User: The target is the serine-protein kinase RsbW from Urinicoccus, possibly just one domain of it, and the binder is a nanobody.

Target sequence: MNDFLSLSFPRKKDYIPVARLTTSYLASLKNLDLDTIEDLRMIVTEACNLSYFLQEDQGDISLKISLGKEEITFAISCPYPEKIKEDDGSLMSESIIRSLADDLDYRDSTMLIFKSIYTDQ

Starting nanobody: QVKLEESGGGLVQAGGSLRLSCAASGRTDGIYIMGWFRQTPGKERELVAAISLRIDKTHYADSVKGRFTISRDNAKSTVYLQMNSLKPEDTAVYYCAAKRIFANFDYWGPGTQVTVSS

Folding the sequences together gives this model.
Amino acid sequence: MNDFLSLSFPRKKDYIPVARLTTSYLASLKNLDLDTIEDLRMIVTEACNLSYFLQEDQGDISLKISLGKEEITFAISCPYPEKIKEDDGSLMSESIIRSLADDLDYRDSTMLIFKSIYTDQ
Amino acid sequence: QVKLEESGGGLVQAGGSLRLSCAASGRTDGIYIMGWFRQTPGKERELVAAISLRIDKTHYADSVKGRFTISRDNAKSTVYLQMNSLKPEDTAVYYCAAKRIFANFDYWGPGTQVTVSS
């Protein structure tokens, strides 16, 4: 079973750095190189931006970070993914995630982001 | 305040090349992603290419992969779009765009016309 951490935080930009710090720490447990850590930090930042700016006020943002042997997965609340294509800034954020991650899916009011990692440095 | 200004658009024959430039000025130290969008009349804007200014990671729309290259000049806060093997379908207004890391808004240039004749 993969390790995971679940975060729930208010819809305030002040908490996005917490998601970045948590991601950095989990990446350090996998001994990932600095370039990979920065990719993961950008992924989680843009994912939080999308959840923060485009989703109806549902209260807290939910983020789950799962650590596999060769994969990290982000799951973040996104009940209205169709709104992304209606906003040019959000299209840019989604495009950046797709360029840095291996896959991005939307299901069950959740944005799922998959990133392969290379732990043997 | 960030200002974006595109240049390099124009008329070109199919199969030809153009290089677009986007110069960012003003408070540019907070910009971390820049990119290019394009729009034809009656259609939504579409992303063409984007680059992370921190690590030079690039992304391209499927329709331009292998033909277009996005790059940057770190010293001048300028990004470029080299467009090769141009097709009539590439005809559009091309917009430079930029965002900051914790943005609640984006910056856009005024756009530059690219016309590819057959």

Where is the site?

Advisor: It is a mostly helical surface, with hydrophobic target residues M42, M92, I96 and L100 amid charged ones such as R20, E38, E46 and D88. Numbering is sequential along each chain, not an antibody scheme. All structures and binding outcomes here are computational predictions, and none has been measured.

User: The starting nanobody is the template, our running best. Its Y32 in CDR1 touches target M42 and hydrogen-bonds to E46, while H59 in CDR2 lies against target S95 and S99. Does Y32->Q with H59->S raise, lower or preserve binding?

Advisor: It lowers predicted binding. The mutant has no reliable pose, so its contacts are unknown. Losing two rings may cost packing, but neither edit can be singled out.

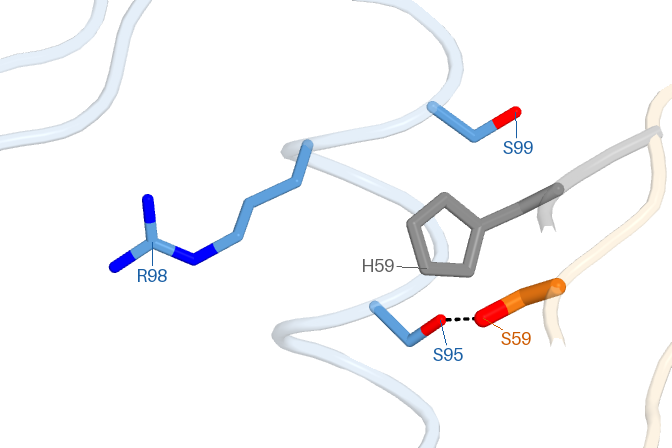
H59->S near target S95, R98 and S99, with the old side chain gray, the new one orange and target residues blue. Throughout, dashed lines are the polar contacts of just the one model drawn; only those that persist from model to model count as bonds in the text.

User: Binder S52 in CDR2 touches target M42, and D106 in CDR3 has no steady contact. What do S52->I and D106->L do to affinity?

Advisor: They raise predicted affinity greatly, and this mutant becomes the template. I52 reaches target M42, I96 and L100, and L106 rests on D88 and G89. Plausibly isoleucine covers a hydrophobic patch that serine left open, while leucine removes a negative charge near an acid.

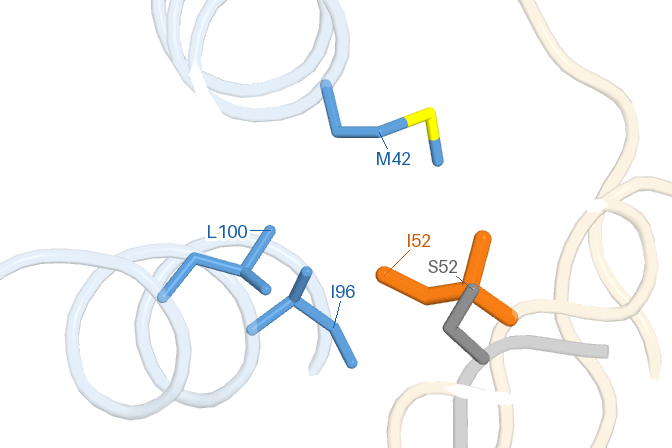
S52->I with target M42, I96 and L100.

User: In CDR2, binder K57 forms a salt bridge with target D39 and touches L100, and T58 grazes S99. Should K57->Q with T58->I bind worse than the template?

Advisor: Yes, far worse in the prediction. Q57 still touches L100 but loses the salt bridge, I58 adds no real contact, and binder H59 loses its hydrogen bond to target S99. The missing charge may contribute.

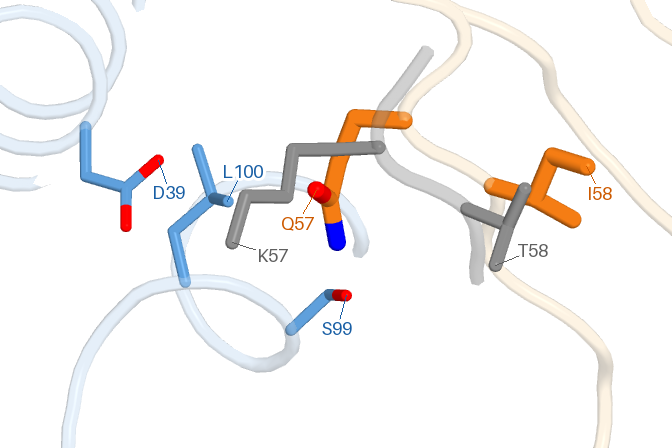
K57->Q and T58->I with target D39, S99 and L100.

User: Binder G35 in CDR1 brushes target M92. N104 in CDR3 contacts target F53 and G89 and hydrogen-bonds to D87 and S90. Would you keep or drop G35->D with N104->K?

Advisor: Drop it; predicted binding suffers badly, and no dependable pose emerges. Aspartate may be poorly accommodated beside the methionine, and lysine could be repelled by nearby target K13.

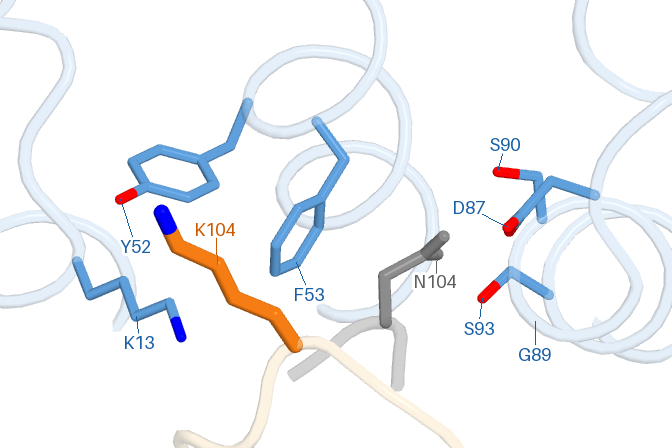
N104->K laid onto the earlier pose, near target K13, F53, D87 and S90.

User: Binder K57 pairs with target D39 and touches L100, and L106 lies on D88 and G89. Is K57->A with L106->K expected to keep, gain or lose binding?

Advisor: It is likely to lose a great deal, with no credible pose. Both mutants lacking K57 fare badly, which hints that the lysine helps this template, though each carries a second edit.

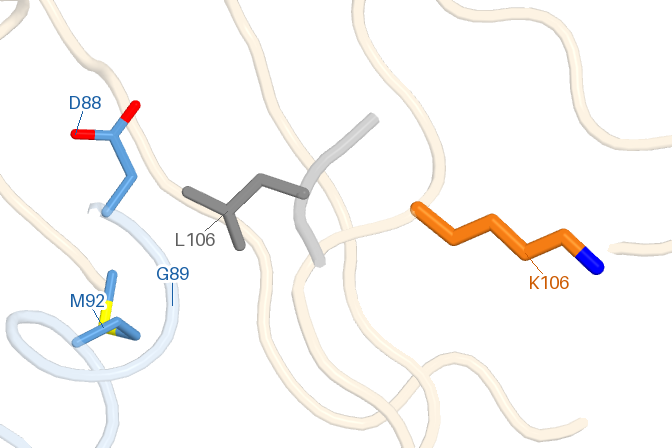
L106->K with target D88, G89 and M92.

User: In CDR3, binder F102 lies against target I16, P17, R20 and T45, with a backbone hydrogen bond to K13. A103 skims K13, N49 and F53. Say whether F102->Y with A103->G raises, lowers or preserves binding.

Advisor: It raises predicted binding, and both edits enter the template. Y102 keeps the ring's contacts and now packs against K13. The G103 backbone hydrogen-bonds to target N49, and binder N104 gains bonds to N49 and S93 while losing D87. Glycine's flexibility may let the loop settle closer.

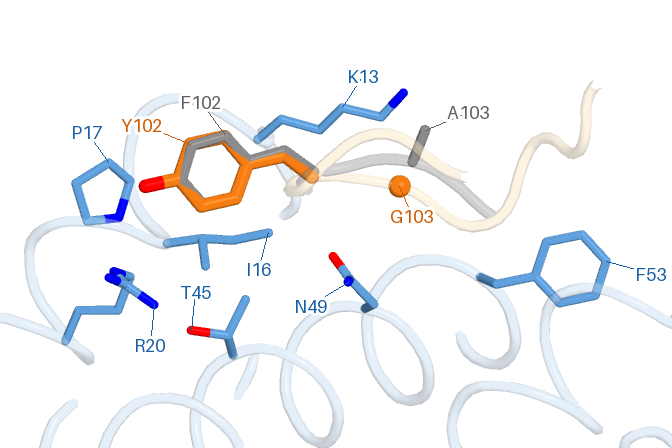
F102->Y and A103->G with target K13, P17, R20, T45 and N49.

User: Binder Y32 now contacts only target M42, while N104 touches N49 and G89 and hydrogen-bonds to N49, S90 and S93. What do Y32->G and N104->D do to affinity?

Advisor: They raise it in the model, giving a new template with a shifted pose. G32 has no steady contact, and D104 forms a salt bridge with target K13. Binder R54 gains a bridge to target D35, while K57 loses its own to D39. Charge pairing with K13 would fit the earlier setback with lysine at 104, though the shift blurs the credit. The Y32 ring appears dispensable here.

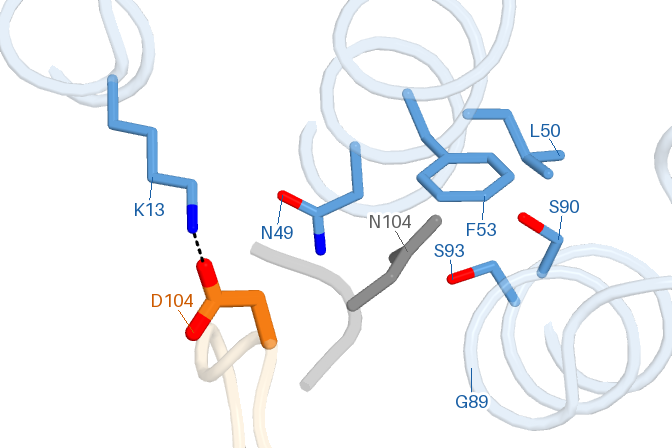
N104->D with target K13, N49, S90 and S93.

User: Binder R54 in CDR2 bridges to target D35 and D39 and lies against E38, which I101 in CDR3 just grazes. Should R54->H with I101->L bind worse than the template?

Advisor: Yes, it is predicted to be much worse. The pose moves and H54 has no steady contact, although L101 reaches target M42 and T45 and bonds to N49 through its backbone. Histidine, shorter and mostly neutral, probably cannot replace arginine between two acids.

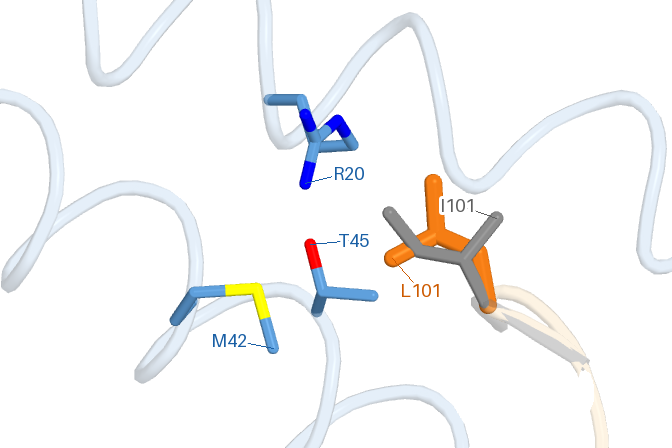
I101->L with target R20, M42 and T45, the old binder laid onto the new pose.

User: Binder I33 in CDR1 contacts target M42, M92 and I96. Y102 now lies against target R20, E38, R41 and T45, hydrogen-bonding to E38 and R41. Keep or drop I33->V with Y102->I?

Advisor: Drop it; modelled binding falls. V33 gives up M42, and I102 retains only R20. Isoleucine has neither a flat ring nor a hydroxyl, which may explain the loss.

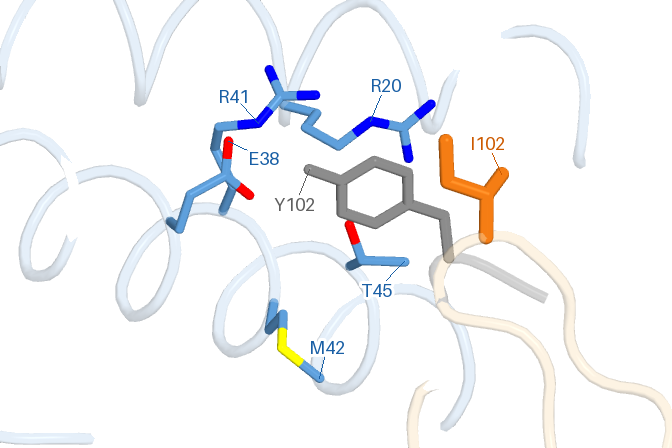
Y102->I with target R20, E38, R41, M42 and T45.

User: Binder I101 hardly reaches target E38, and Y102 spans R20, E38, R41 and T45. Is I101->E with Y102->E expected to keep, gain or lose binding?

Advisor: It is likely to lose heavily. E102 forms a salt bridge with R20 but gives up the ring's packing, and E101 only skims T45. One ion pair seems a poor trade, especially with two new acids near target E38 and E46.

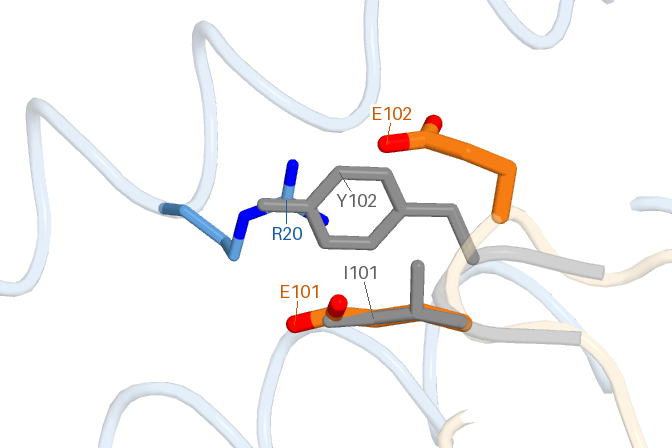
Y102->E and I101->E with target R20, the old binder laid onto the new pose.

User: Binder I52 contacts target M42, S99 and L100. H59 touches target S95 and R98, hydrogen-bonding to S95. Does I52->Y with H59->Y raise, lower or preserve binding?

Advisor: It sharply lowers predicted binding. The pose shifts: Y52 touches M42 and hydrogen-bonds to target R20, Y59 moves onto M42 and L100, and binder R54 loses its bridge to D35. The tyrosines may be too bulky for the previous fit.

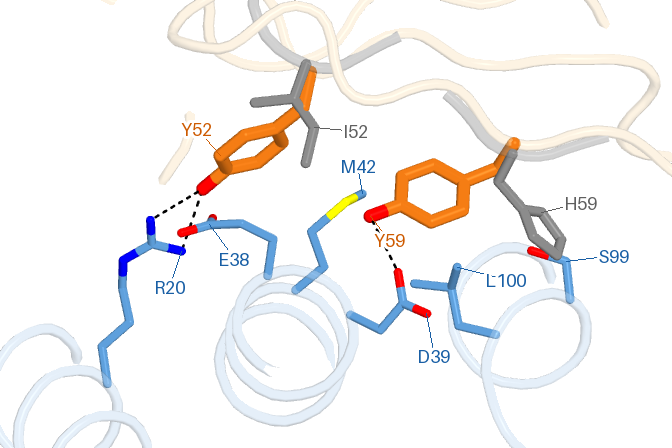
H59->Y and I52->Y with target R20, M42, S99 and L100, the old binder laid onto the new pose.

User: Binder Y102 hydrogen-bonds to target E38 and R41, and the G103 backbone to N49. What do Y102->F and G103->S do to affinity?

Advisor: Nothing meaningful; predicted affinity holds steady, and the template stays. F102 lies against target R20, R41, M42 and T45, while S103 only brushes E46 and N49. Those hydrogen bonds go at little apparent cost, suggesting that the ring matters more than its hydroxyl.

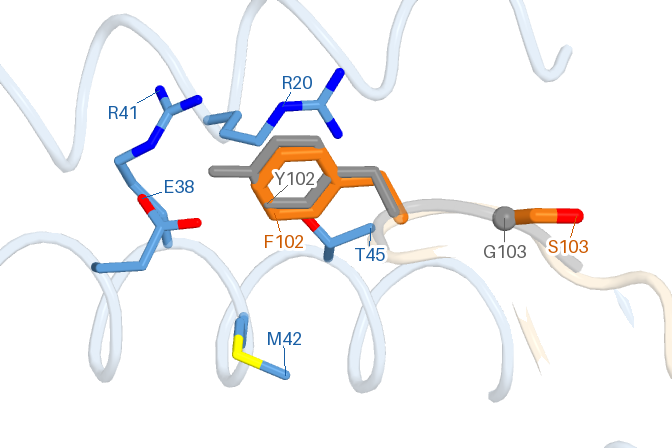
Y102->F and G103->S with target R20, E38, R41, M42 and T45.

User: Binder I33 touches target M42, M92 and I96. In CDR3, K99 bridges to target E46 and touches I96, and I101 grazes E38. Should I33->A, K99->R and I101->L together bind worse than the template?

Advisor: No, they are predicted to bind better, and all three carry forward. R99 keeps those contacts, adds target M92, and hydrogen-bonds to S93 and the G89 backbone. A33 retains only I96, L101 meets M42, and binder K57 regains D39. Arginine's broad head can bond to several partners, perhaps using room that alanine frees. This also suggests that the earlier losses with V33 and L101 owed more to their companion edits.

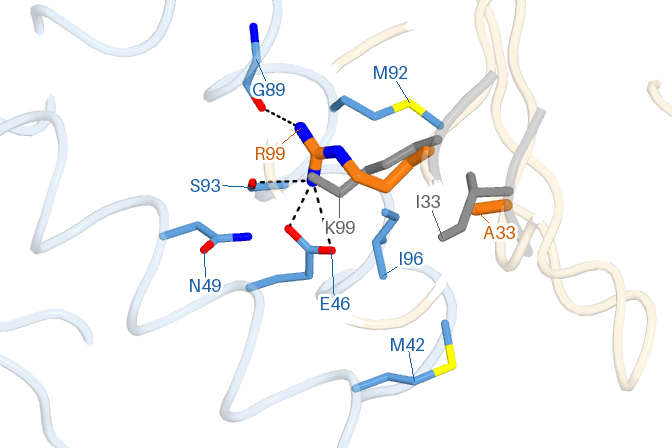
K99->R and I33->A with target M42, E46, G89, M92, S93 and I96.

User: Binder I52 covers target M42, I96, S99 and L100, while I55 in CDR2 skims D35, D39 and L100. Keep or drop I52->V with I55->K?

Advisor: Either way; predicted binding is about the same, so the template stands. V52 holds only M42 and L100. K55 bridges to D35 and D39, but binder K57 loses D39. Gains and losses may cancel, with the lysines competing for one acid.

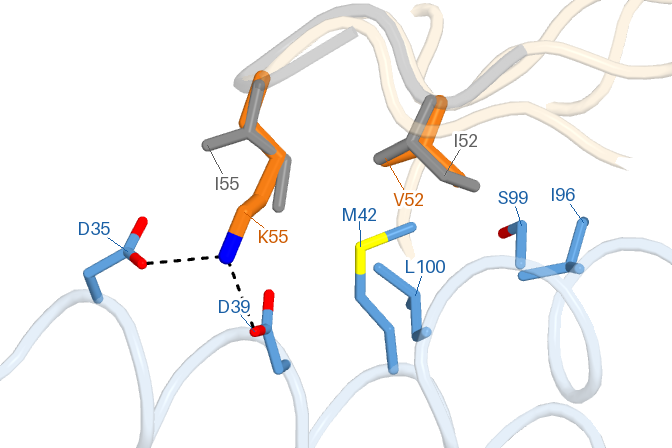
I52->V and I55->K with target D35, D39, M42, I96 and L100.

User: Binder M34 in CDR1 brushes target M92, and A50 in CDR2 lightly touches M92, S95 and S99. Is M34->D with A50->L expected to keep, gain or lose binding?

Advisor: It is likely to lose binding. L50 packs against M92, S95 and I96, but binder framework residue L47 loses target L91, M92 and S95, so one leucine seems to displace another. D34 still only brushes M92. This position usually faces the nanobody's core, where a charge could be disruptive.

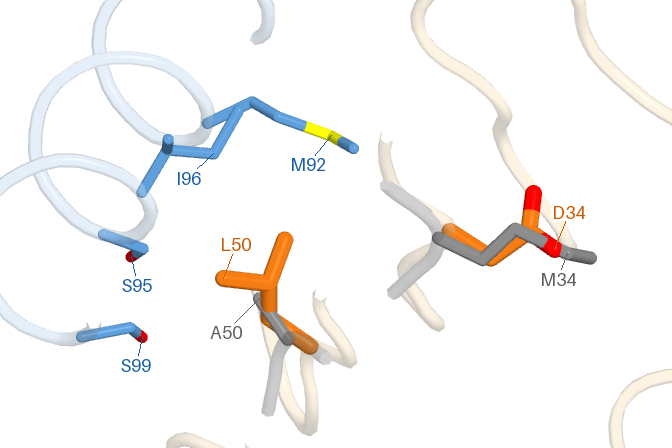
A50->L and M34->D with target M92, S95, I96 and S99.

User: Binder R54 bridges to target D35 and D39, and Y102 lies against R20, E38 and R41. Does R54->S with Y102->S raise, lower or preserve binding?

Advisor: It lowers predicted binding greatly. S54 just grazes target M42, and S102 barely reaches T45 and N49. Serine appears too short to replace either the salt bridges or the ring's packing.

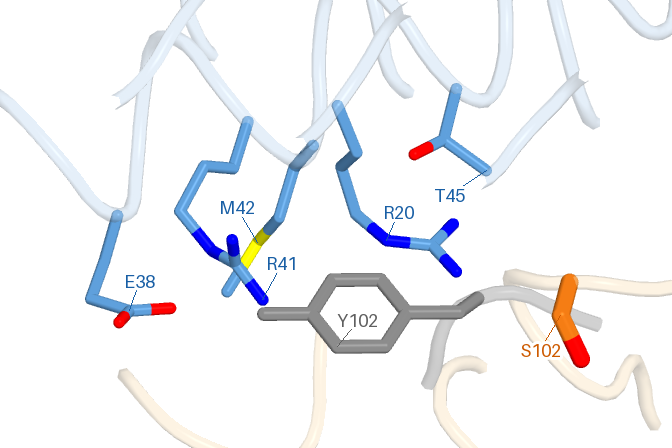
Y102->S with target R20, E38, R41, M42 and T45.

User: Which design is best overall?

Advisor: The template carrying Y32->G, I33->A, S52->I, K99->R, I101->L, F102->Y, A103->G, N104->D and D106->L. It is predicted to bind far better than the start, with a confidently modelled interface.

Its sequence: QVKLEESGGGLVQAGGSLRLSCAASGRTDGIGAMGWFRQTPGKERELVAAIILRIDKTHYADSVKGRFTISRDNAKSTVYLQMNSLKPEDTAVYYCAARRLYGDFLYWGPGTQVTVSS

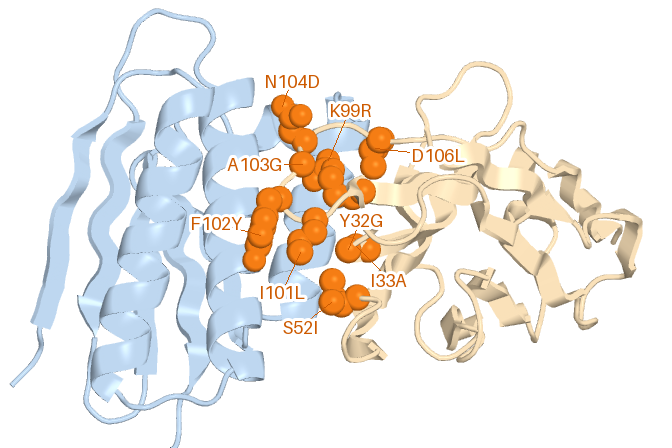
The whole final complex, target pale blue and binder pale orange, with side chains that differ from the start as orange spheres.

User: What does this target want from a binder?

Advisor: The predictions favor moderately sized hydrophobic side chains over target M42, L91, M92, I96 and L100, supplied by binder I52, L101 and L106 and framework F37 and L47. Around these they favor complementary charges: binder R54 and K57 toward target D35 and D39, R99 toward E46, framework R45 toward D88, and D104 toward K13. Binder position 102 suits an aromatic ring against target R20 and R41, H59 fits along S95 and S99, and small residues serve at 32, 33 and 103.

They disfavor losing R54, K57 or the ring at 102, adding bulk at binder 50, 52 and 59, acids at 34, 35 and 101, and lysine at 104 or 106. Since every mutant combines edits, these preferences for individual positions remain inferences.